# Design review: a minibinder for a Nudix hydrolase domain-containing protein

Target sequence: MNPPARDLAQYIANRSHIVVKAAVRAENEQGELLLIQHAEHGHWRIPAGQMRPGEAIEDTAHRELWEETGWTTDHMTLEGLHSGPNLRHLHASGDEEYFVIAMFRAHIVQDSLVESRVNSEAGLKFFDLKSLPRLNDLSRLLLRYSEIE

Starting binder: MRIHEFLKLAREELKGVKGPTPEEAKEALKEAFRIYREKLEKGLSEEEAERKLRELAEKFKAMVAEVKAERAAAQ

This is the structural model for those sequences.
């Protein structure tokens, strides 16, 4: 006996999943890194988000950069693909997400097309790479993978 | 036309524009992402979204040409 479609969706949601994400290391001309903070005193992170059905991963990177920061770029390159047991999220329910993350590098120019969100919502700021704030775990891992300079 | 192609075109067209980015360019950028979001939410087919972005790109080119002419006359 097969469960109803709604029950099946609930049933599937309690399993381990592989989730594809794009993350964006966005730097300005001074080499400063664009970071997001959702709450005052919270940890900072790079722009990142889940690839949606029907989306190419480079378009995910552009969409997430725009939606989270209001910045755009015409110069975005894939720097690497990261996966493994350390790239995961454990939900309170016991469900696990394991990430495959396409890490993009974006060059932000001062006069780029931008819808200014820097001063109106969550914390959004460029930081000197030698003076980074407290990062969430995922961003810290991804940026460490990229530090082969 | 895909979203990243629109972004590249917009940047190339604006390279020769002196002065601040035109407000119409910023509005076109917002419209491009609205079209793209609507496609992802299945309010537009792939073909419809690509067509709308291509049409927006043509309007963008015309707007940039007008801005260049206006700013050159103001020199």
């Amino acid at each position: 006996m097969n469960p109803p479609a709604r029950d099946l969706a609930q049933y599937i949601a309690n399993r381990s999943h592989i989730v594809v994400k794009a993350a964006v290391r966005a730097e300005n001309e001074q080499g400063e890194l664009l970071l997001i903070q959702h709450a005052e005193h919270g940890h900072w992170r790079i722009p990142a988000g889940q690839m949606r059905p029907g989306e190419a991963i480079e378009d995910t990177a552009h969409r997430e950069l725009w939606e989270e920061t209001g910045w755009t770029t015409d110069h975005m390159t894939l720097e690497g693909l990261h996966s493994g047991p350390n790239l995961r999220h454990l939900h309170a329910s016991g469900d696990e997400e394991y990430f495959v993350i396409a890490m993009f590098r974006a060059h932000i120019v001062q006069d780029s097309l931008v819808e200014s969100r820097v001063n109106s919502e969550a914390g959004l700021k460029f930081f000197d790479l030698k003076s980074l704030p407290r990062l969430n775990d995922l961003s810290r891992l991804l940026l460490r993978y990229s530090e082969i300079e | 036309m895909r979203i990243h192609e629109f972004l590249k075109l917009a940047r190339e067209e604006l390279k020769g524009v002196k002065g601040p980015t035109p407000e119409e360019a910023k509005e076109a950028l917002k419209e491009a992402f609205r079209i793209y979001r609507e496609k992802l939410e299945k309010g537009l087919s792939e073909e419809e979204a690509e067509r709308k972005l291509r049409e927006l790109a043509e309007k963008f080119k015309a707007m940039v040409a007008e801005v260049k002419a206006e700013r050159a006359a103001a020199q």

All structures here, and all gains, losses and unchanged results, are computational estimates rather than measurements.

## Helix 2 and the target's R52 to W66 surface

Round 1 swaps K to E at position 8 and F to Y at position 33; the predicted classification is strongly affinity-reducing. Binder K8 only grazes target D74, while F33 rests against target W66 and T72. The variant cannot be placed reliably, so neither swap can be singled out. The starting design remains the current lead.

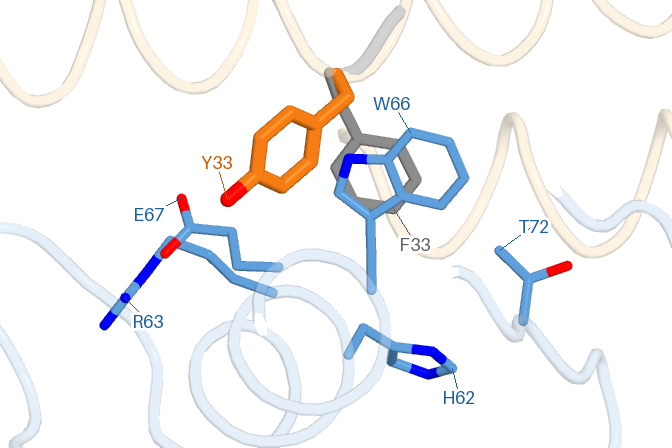
F to Y at position 33, overlaid on the earlier pose near H62, W66 and T72, with the old side chain gray, the new one orange and target residues blue. The close-ups each come from a single predicted structure, whose polar contacts are dashed; only those that persist from model to model count as bonds in the text.

In round 2, with K to Y at position 39 and E to D at position 41, binding is likely to be better. Both original helix 2 residues hardly reach the target. Y39 now lies against target G54 and hydrogen-bonds to its backbone, which glycine leaves accessible, while D41 forms a salt bridge with target R52. Both swaps enter the current lead.

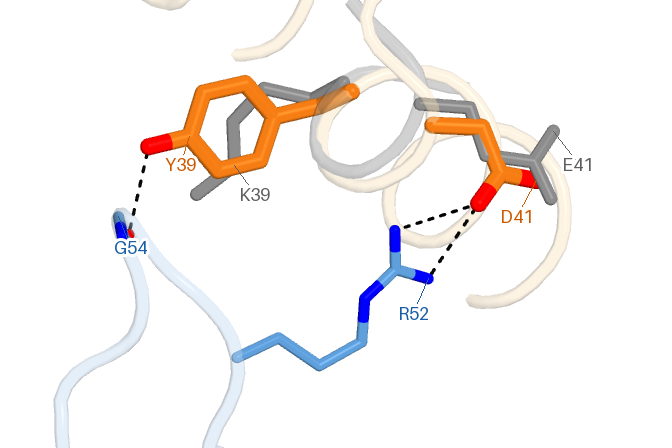
K to Y at position 39 and E to D at position 41, with target R52 and G54.

For round 3's variant, R to E at position 37, the interface is predicted to bind about the same. Binder R37 pairs with target E67 but sits near the positive R52 and R63. E37 relieves that repulsion, only to face E67 with a like charge. One conflict seems to replace another, and the swap is not kept.

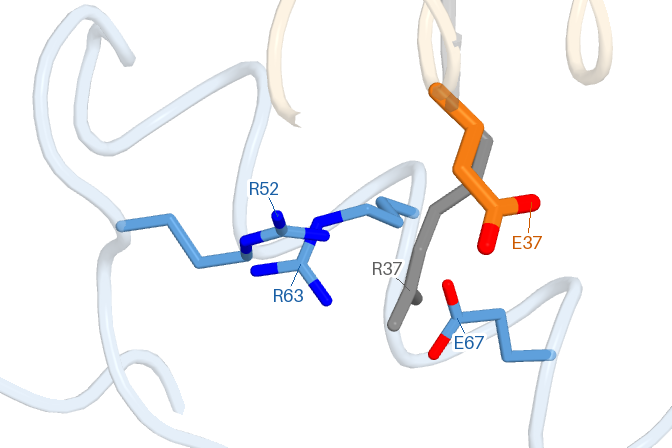
R to E at position 37, with target R52, R63 and E67.

Round 4 combines L to M at position 7, R to K at position 37 and L to V at position 40, and the computed effect on binding is strongly negative. M7 keeps leucine's contacts with target H62 and T72. K37 loses the bridge to target E67 yet stays near R52, and the shorter V40 loses both target R63 and a backbone hydrogen bond to R52. Either loss could contribute; the current lead stands.

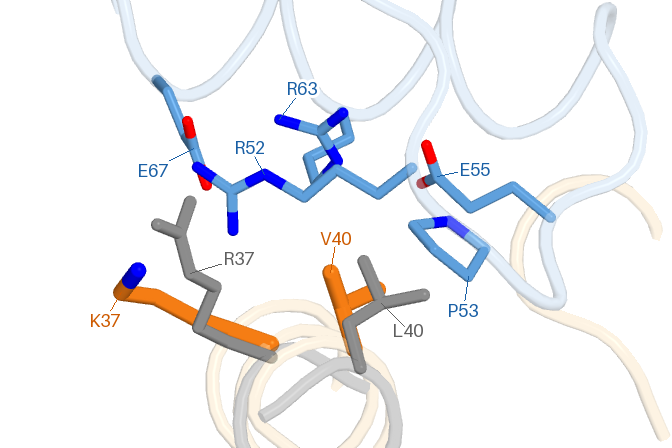
L to V at position 40 and R to K at position 37, with target R52, E55, R63 and E67.

## The target's T72 loop and the helix 2 face

Round 5 swaps R to F at position 11 and K to Y at position 30, a pair predicted to be sharply affinity-reducing. On helix 1, F11 spreads over target T72 to D74 and L113 but gives up arginine's salt bridge to D111. On helix 2, Y30 keeps target W66 but forfeits the bridge to E115. Added aromatic contact apparently cannot replace the charge pairing, and both swaps are dropped.

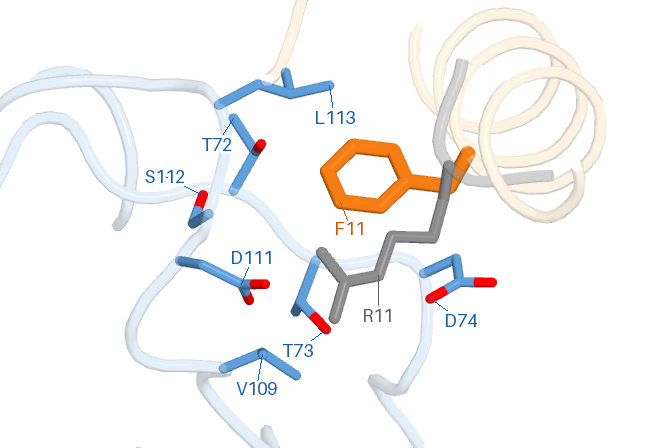
R to F at position 11, with target T72, T73, D74, D111 and L113.

If round 6's swaps are made, L to I at position 29, Y to H at position 36 and R to E at position 37, binding is expected to improve. I29 leaves target L113 and only brushes T72. H36 preserves tyrosine's hydrogen bond to target E55 with a smaller ring. E37, still near target E67, now forms a salt bridge with R52. Since E37 alone was neutral, its neighbours may help it, though no swap can take sole credit. All three are carried forward.

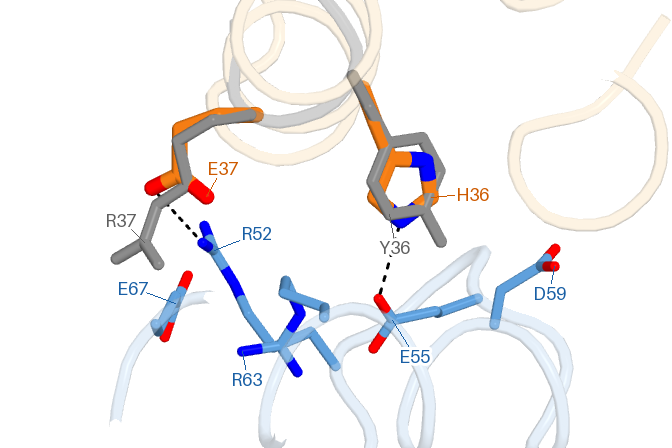
Y to H at position 36 and R to E at position 37, with target R52, E55, R63 and E67.

With round 7's R to H at position 11, the interface is modelled to bind better. In the current lead, R11 leans only on target D74. H11 fits against target T72, T73, D74 and S112 and hydrogen-bonds to T72, while binder T21 regains a hydrogen bond to the target's D111 backbone. A compact ring with polar atoms appears to suit this polar loop. This variant becomes the current lead.

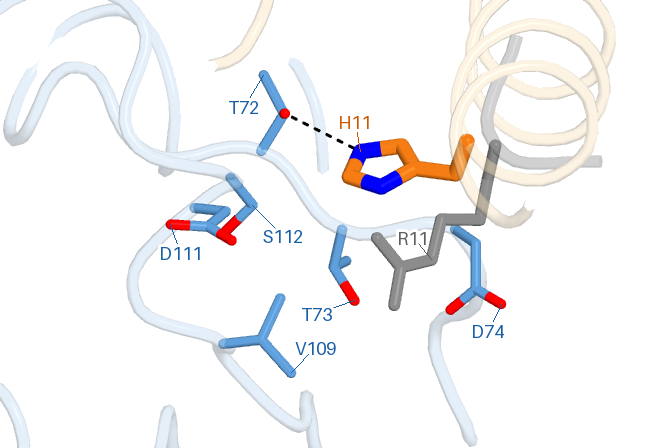
R to H at position 11, with target T72, T73, D74 and S112.

The predicted effect of round 8, L to F at position 7 with E to R at position 37, is strongly negative. F7 meets the same target residues as leucine, H62 and T72. R37 regains target E67 but exchanges attraction to R52 for repulsion from R52 and R63. That charge conflict or the extra bulk at position 7 may be responsible, and neither swap is retained.

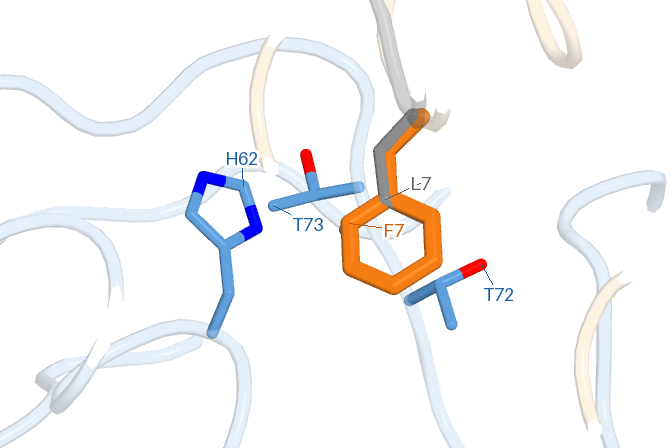
L to F at position 7, with target H62, T72 and T73.

## The binder's N-terminus and central contacts

Round 9 swaps R to K at position 2, H to Y at position 4 and H to M at position 11; it is classed as heavily affinity-reducing in the prediction. Binder R2 and H4 normally engage target D59, and H11 hydrogen-bonds to target T72. No dependable binding arrangement emerges, so the cost cannot be apportioned. The current lead is unchanged.

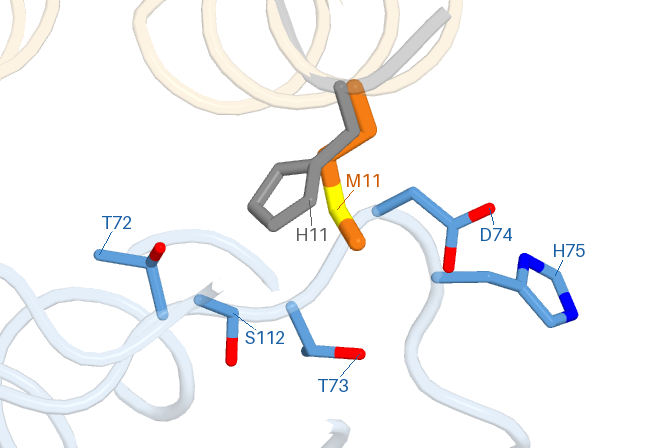
H to M at position 11, overlaid on the earlier pose near target T72, D74 and S112.

With T to V at position 21 and F to V at position 33 in round 10, binding is likely to be much poorer. The binder's loop residue V21 touches target V114 but lacks the hydroxyl for threonine's hydrogen bond to the D111 backbone. F33 spans target H62, R63, W66 and T72, whereas V33 reaches only W66 and E67. Both losses plausibly matter, and the pair is set aside.

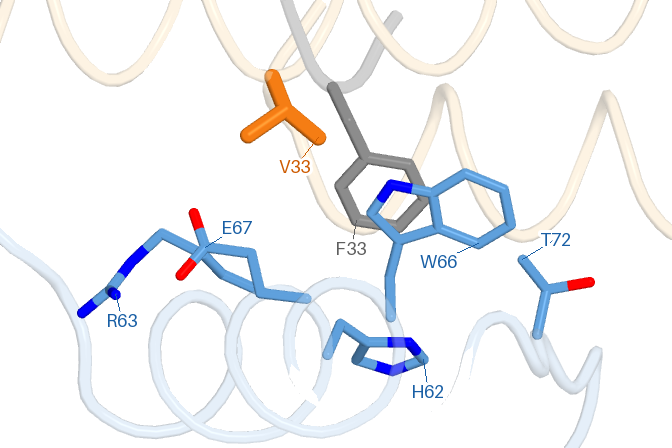
F to V at position 33, with target H62, R63, W66, E67 and T72.

Round 11's variant, L to G at position 7, K to L at position 26 and I to T at position 29, is predicted to bind far worse and is not kept. Binder L7 covers target H62 and T72, while K26 and I29 now rest on target V114. Glycine removes a side chain and tends to destabilize helices, but without a trustworthy model of the complex that explanation is conjecture.

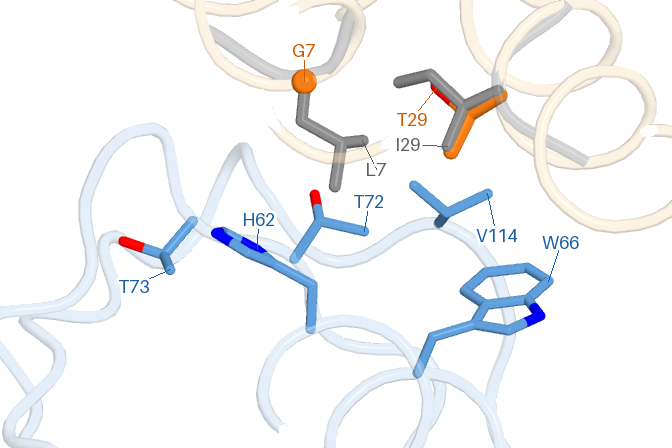
L to G at position 7 and I to T at position 29, overlaid on the earlier pose near target H62, T72 and V114.

In round 12, R to K at position 2 and Y to A at position 39 have a large negative effect on computed binding. K2 keeps the positive charge but scarcely reaches target D59, losing arginine's salt bridge. A39 has no lasting contact in place of tyrosine's hold on target G54. A new bridge from binder E37 to target R63 apparently does not compensate, and the current lead stays.

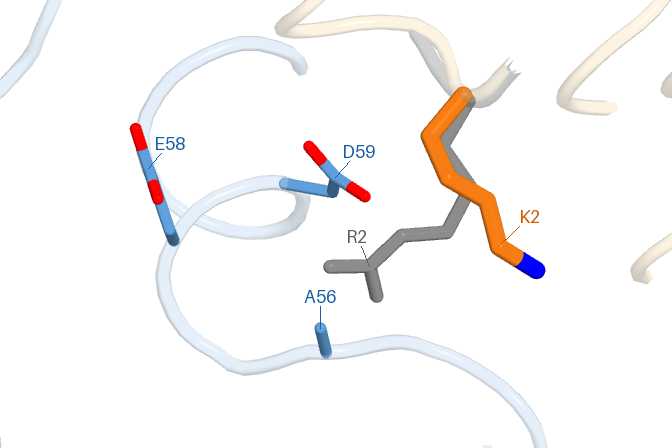
R to K at position 2, with target A56, E58 and D59.

Round 13 pairs I to E at position 3 with F to M at position 33; the prediction is strongly affinity-reducing. Where binder I3 lay against target D59, E3 brings a like charge. M33 retains only target W66, and the binder shifts on the surface. Repulsion and loss of the ring could both contribute, and neither swap advances.

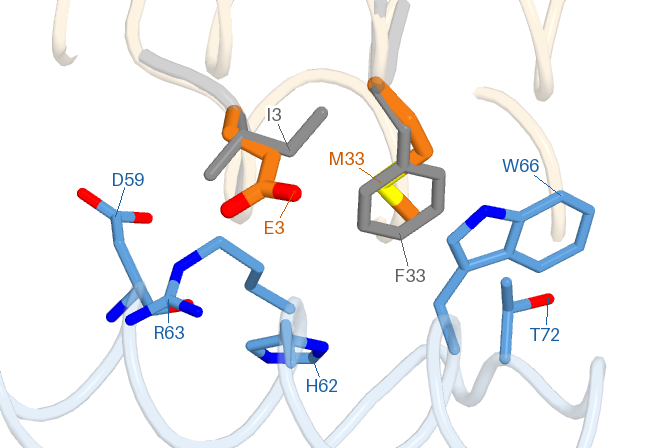
F to M at position 33 and I to E at position 3, with target D59, H62, W66 and T72.

If H to K at position 4 is made alone, as in round 14, binding is expected to be far poorer. Binder H4 sits against target E58 and H62 and hydrogen-bonds to D59. Lysine might seem suited to these acids, yet the model finds no convincing placement for the variant. Histidine's shape and hydrogen-bond geometry probably matter more than charge, and H4 stays.

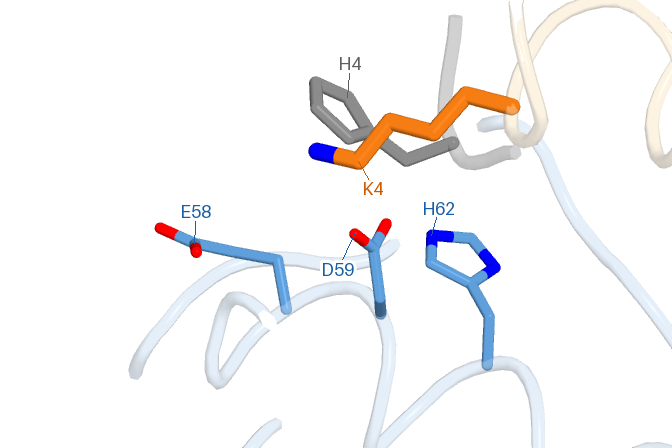
H to K at position 4, with target E58, D59 and H62.

## The R52 edge and the surface around W66

For round 15's D to S variant at position 41, the interface is predicted to bind much as before. S41 gives up the salt bridge and hardly meets target R52. The bridge therefore looks dispensable, perhaps because binder E37 also pairs with that arginine. The current lead keeps D41.

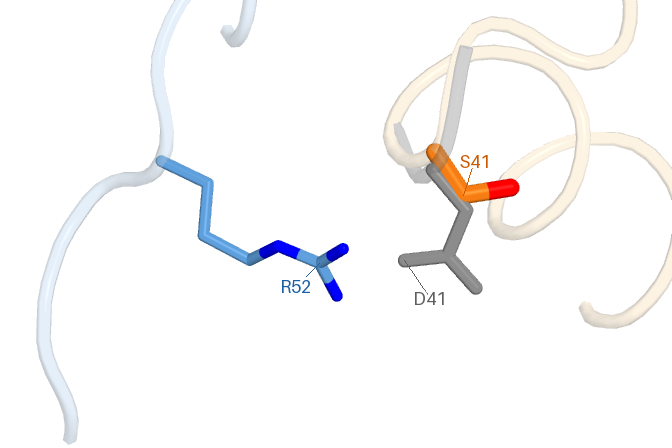
D to S at position 41, with target R52.

Round 16 makes H to Y at position 4, I to N at position 29 and K to F at position 30, with a negative predicted effect. Y4 loses histidine's hydrogen bonds to target D59. N29 moves from target V114 to W66, and F30 touches W66 and E115 but cannot form lysine's salt bridge. The lost polar pairings may explain the decline; the swaps are not adopted.

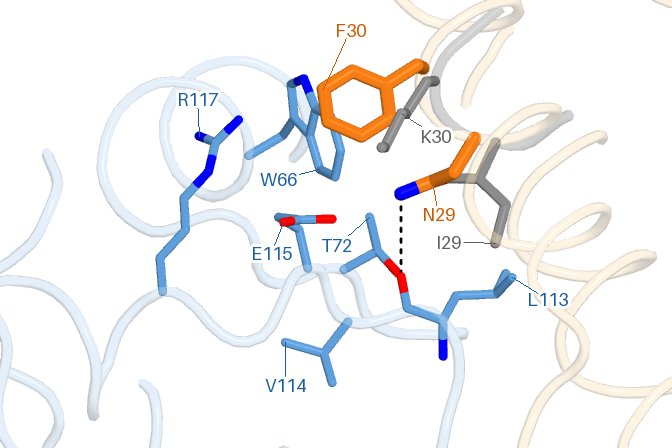
K to F at position 30 and I to N at position 29, with target W66, V114 and E115.

Round 17 swaps K to R at position 8, I to T at position 29 and F to H at position 33; its computed classification is severely affinity-reducing. The binder sits differently: R8 bridges to target D59, T29 hydrogen-bonds to E67, and H33 leaves the W66 patch for R52 and E55. These new contacts apparently fail to replace the original fit, so the current lead holds.

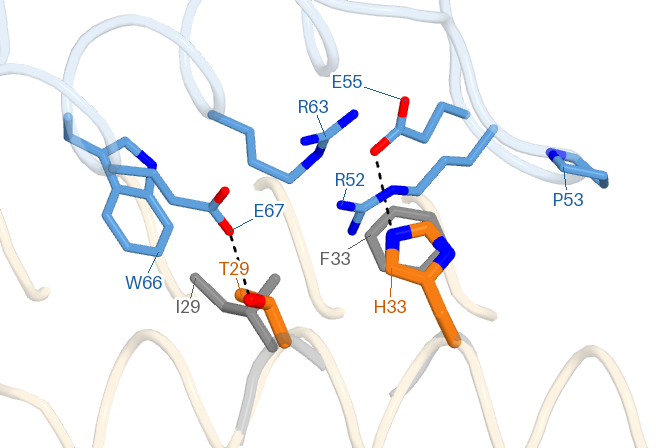
F to H at position 33 and I to T at position 29, with the old binder overlaid on the new pose near target R52, E55, W66 and E67.

Given round 18's I to N at position 3, F to Y at position 33 and E to Y at position 37, binding is likely to be much weaker. N3 largely loses target D59. Y33 hydrogen-bonds to the target's H62 backbone but leaves R63 and T72, and Y37 trades the bridge to target R52 for a hydrogen bond to E67. The new bonds seem not to repay the losses, and nothing carries forward.

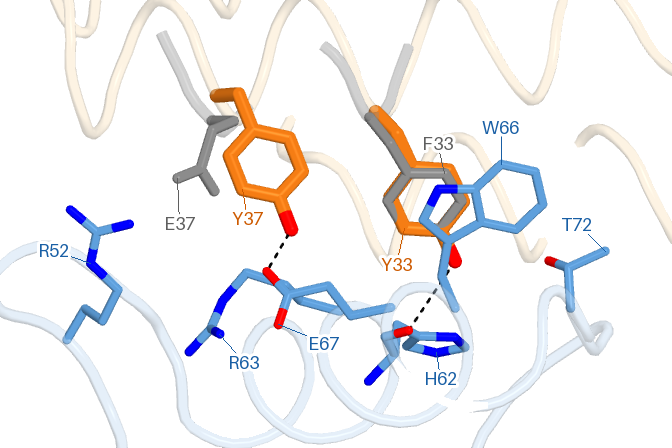
F to Y at position 33 and E to Y at position 37, with target R52, H62, W66 and E67.

The modelled effect of F to I at position 33, in round 19, is strongly negative. I33 is still hydrophobic but keeps only target W66, losing H62, R63 and T72. Made alone, this swap suggests that the site needs phenylalanine's broad, flat ring, and F33 is retained.

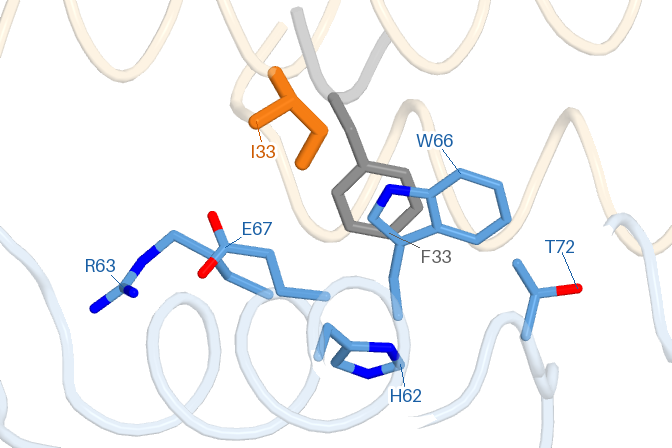
F to I at position 33, with target H62, R63, W66 and T72.

## What the target wants

The best design is the round 7 variant, which adds H11, I29, H36, E37, Y39 and D41 to the starting binder. It has a confidently modelled interface and is predicted to bind far better than the start.

Final binder: MRIHEFLKLAHEELKGVKGPTPEEAKEAIKEAFRIHEEYLDKGLSEEEAERKLRELAEKFKAMVAEVKAERAAAQ

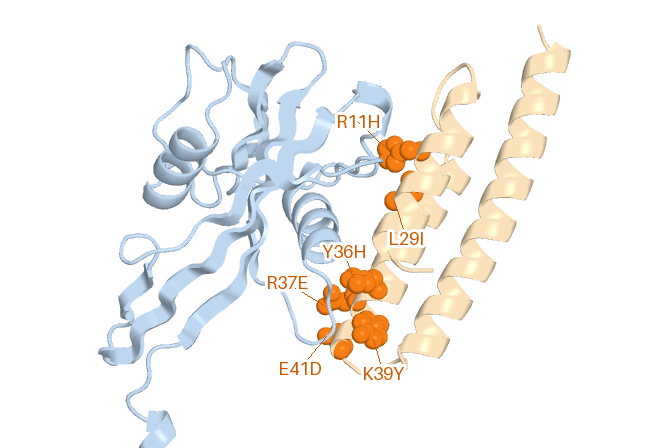
The final complex, with the target pale blue, the binder pale orange and side chains that differ from the start as orange spheres.

The clearest predicted preferences are phenylalanine at binder position 33, across target H62, R63, W66 and T72; histidine at position 4, beside target D59; and histidine at position 11, against the target's T72 loop.

From combined swaps, the predictions more tentatively favor binder R2 and an uncharged I3 at target D59, L7 over H62 and T72, T21 at the D111 backbone, and a positive K30 at E115. They also favor the set of binder I29 near target V114, H36 at E55 and an acidic E37 at R52, along with Y39 on G54 and a full-length L40 reaching R63. Position 41 tolerates serine.

The predictions argue against shrinking F33 or making it polar, replacing H4 with lysine, placing an acid beside target D59, or trading K30's charge for an aromatic ring.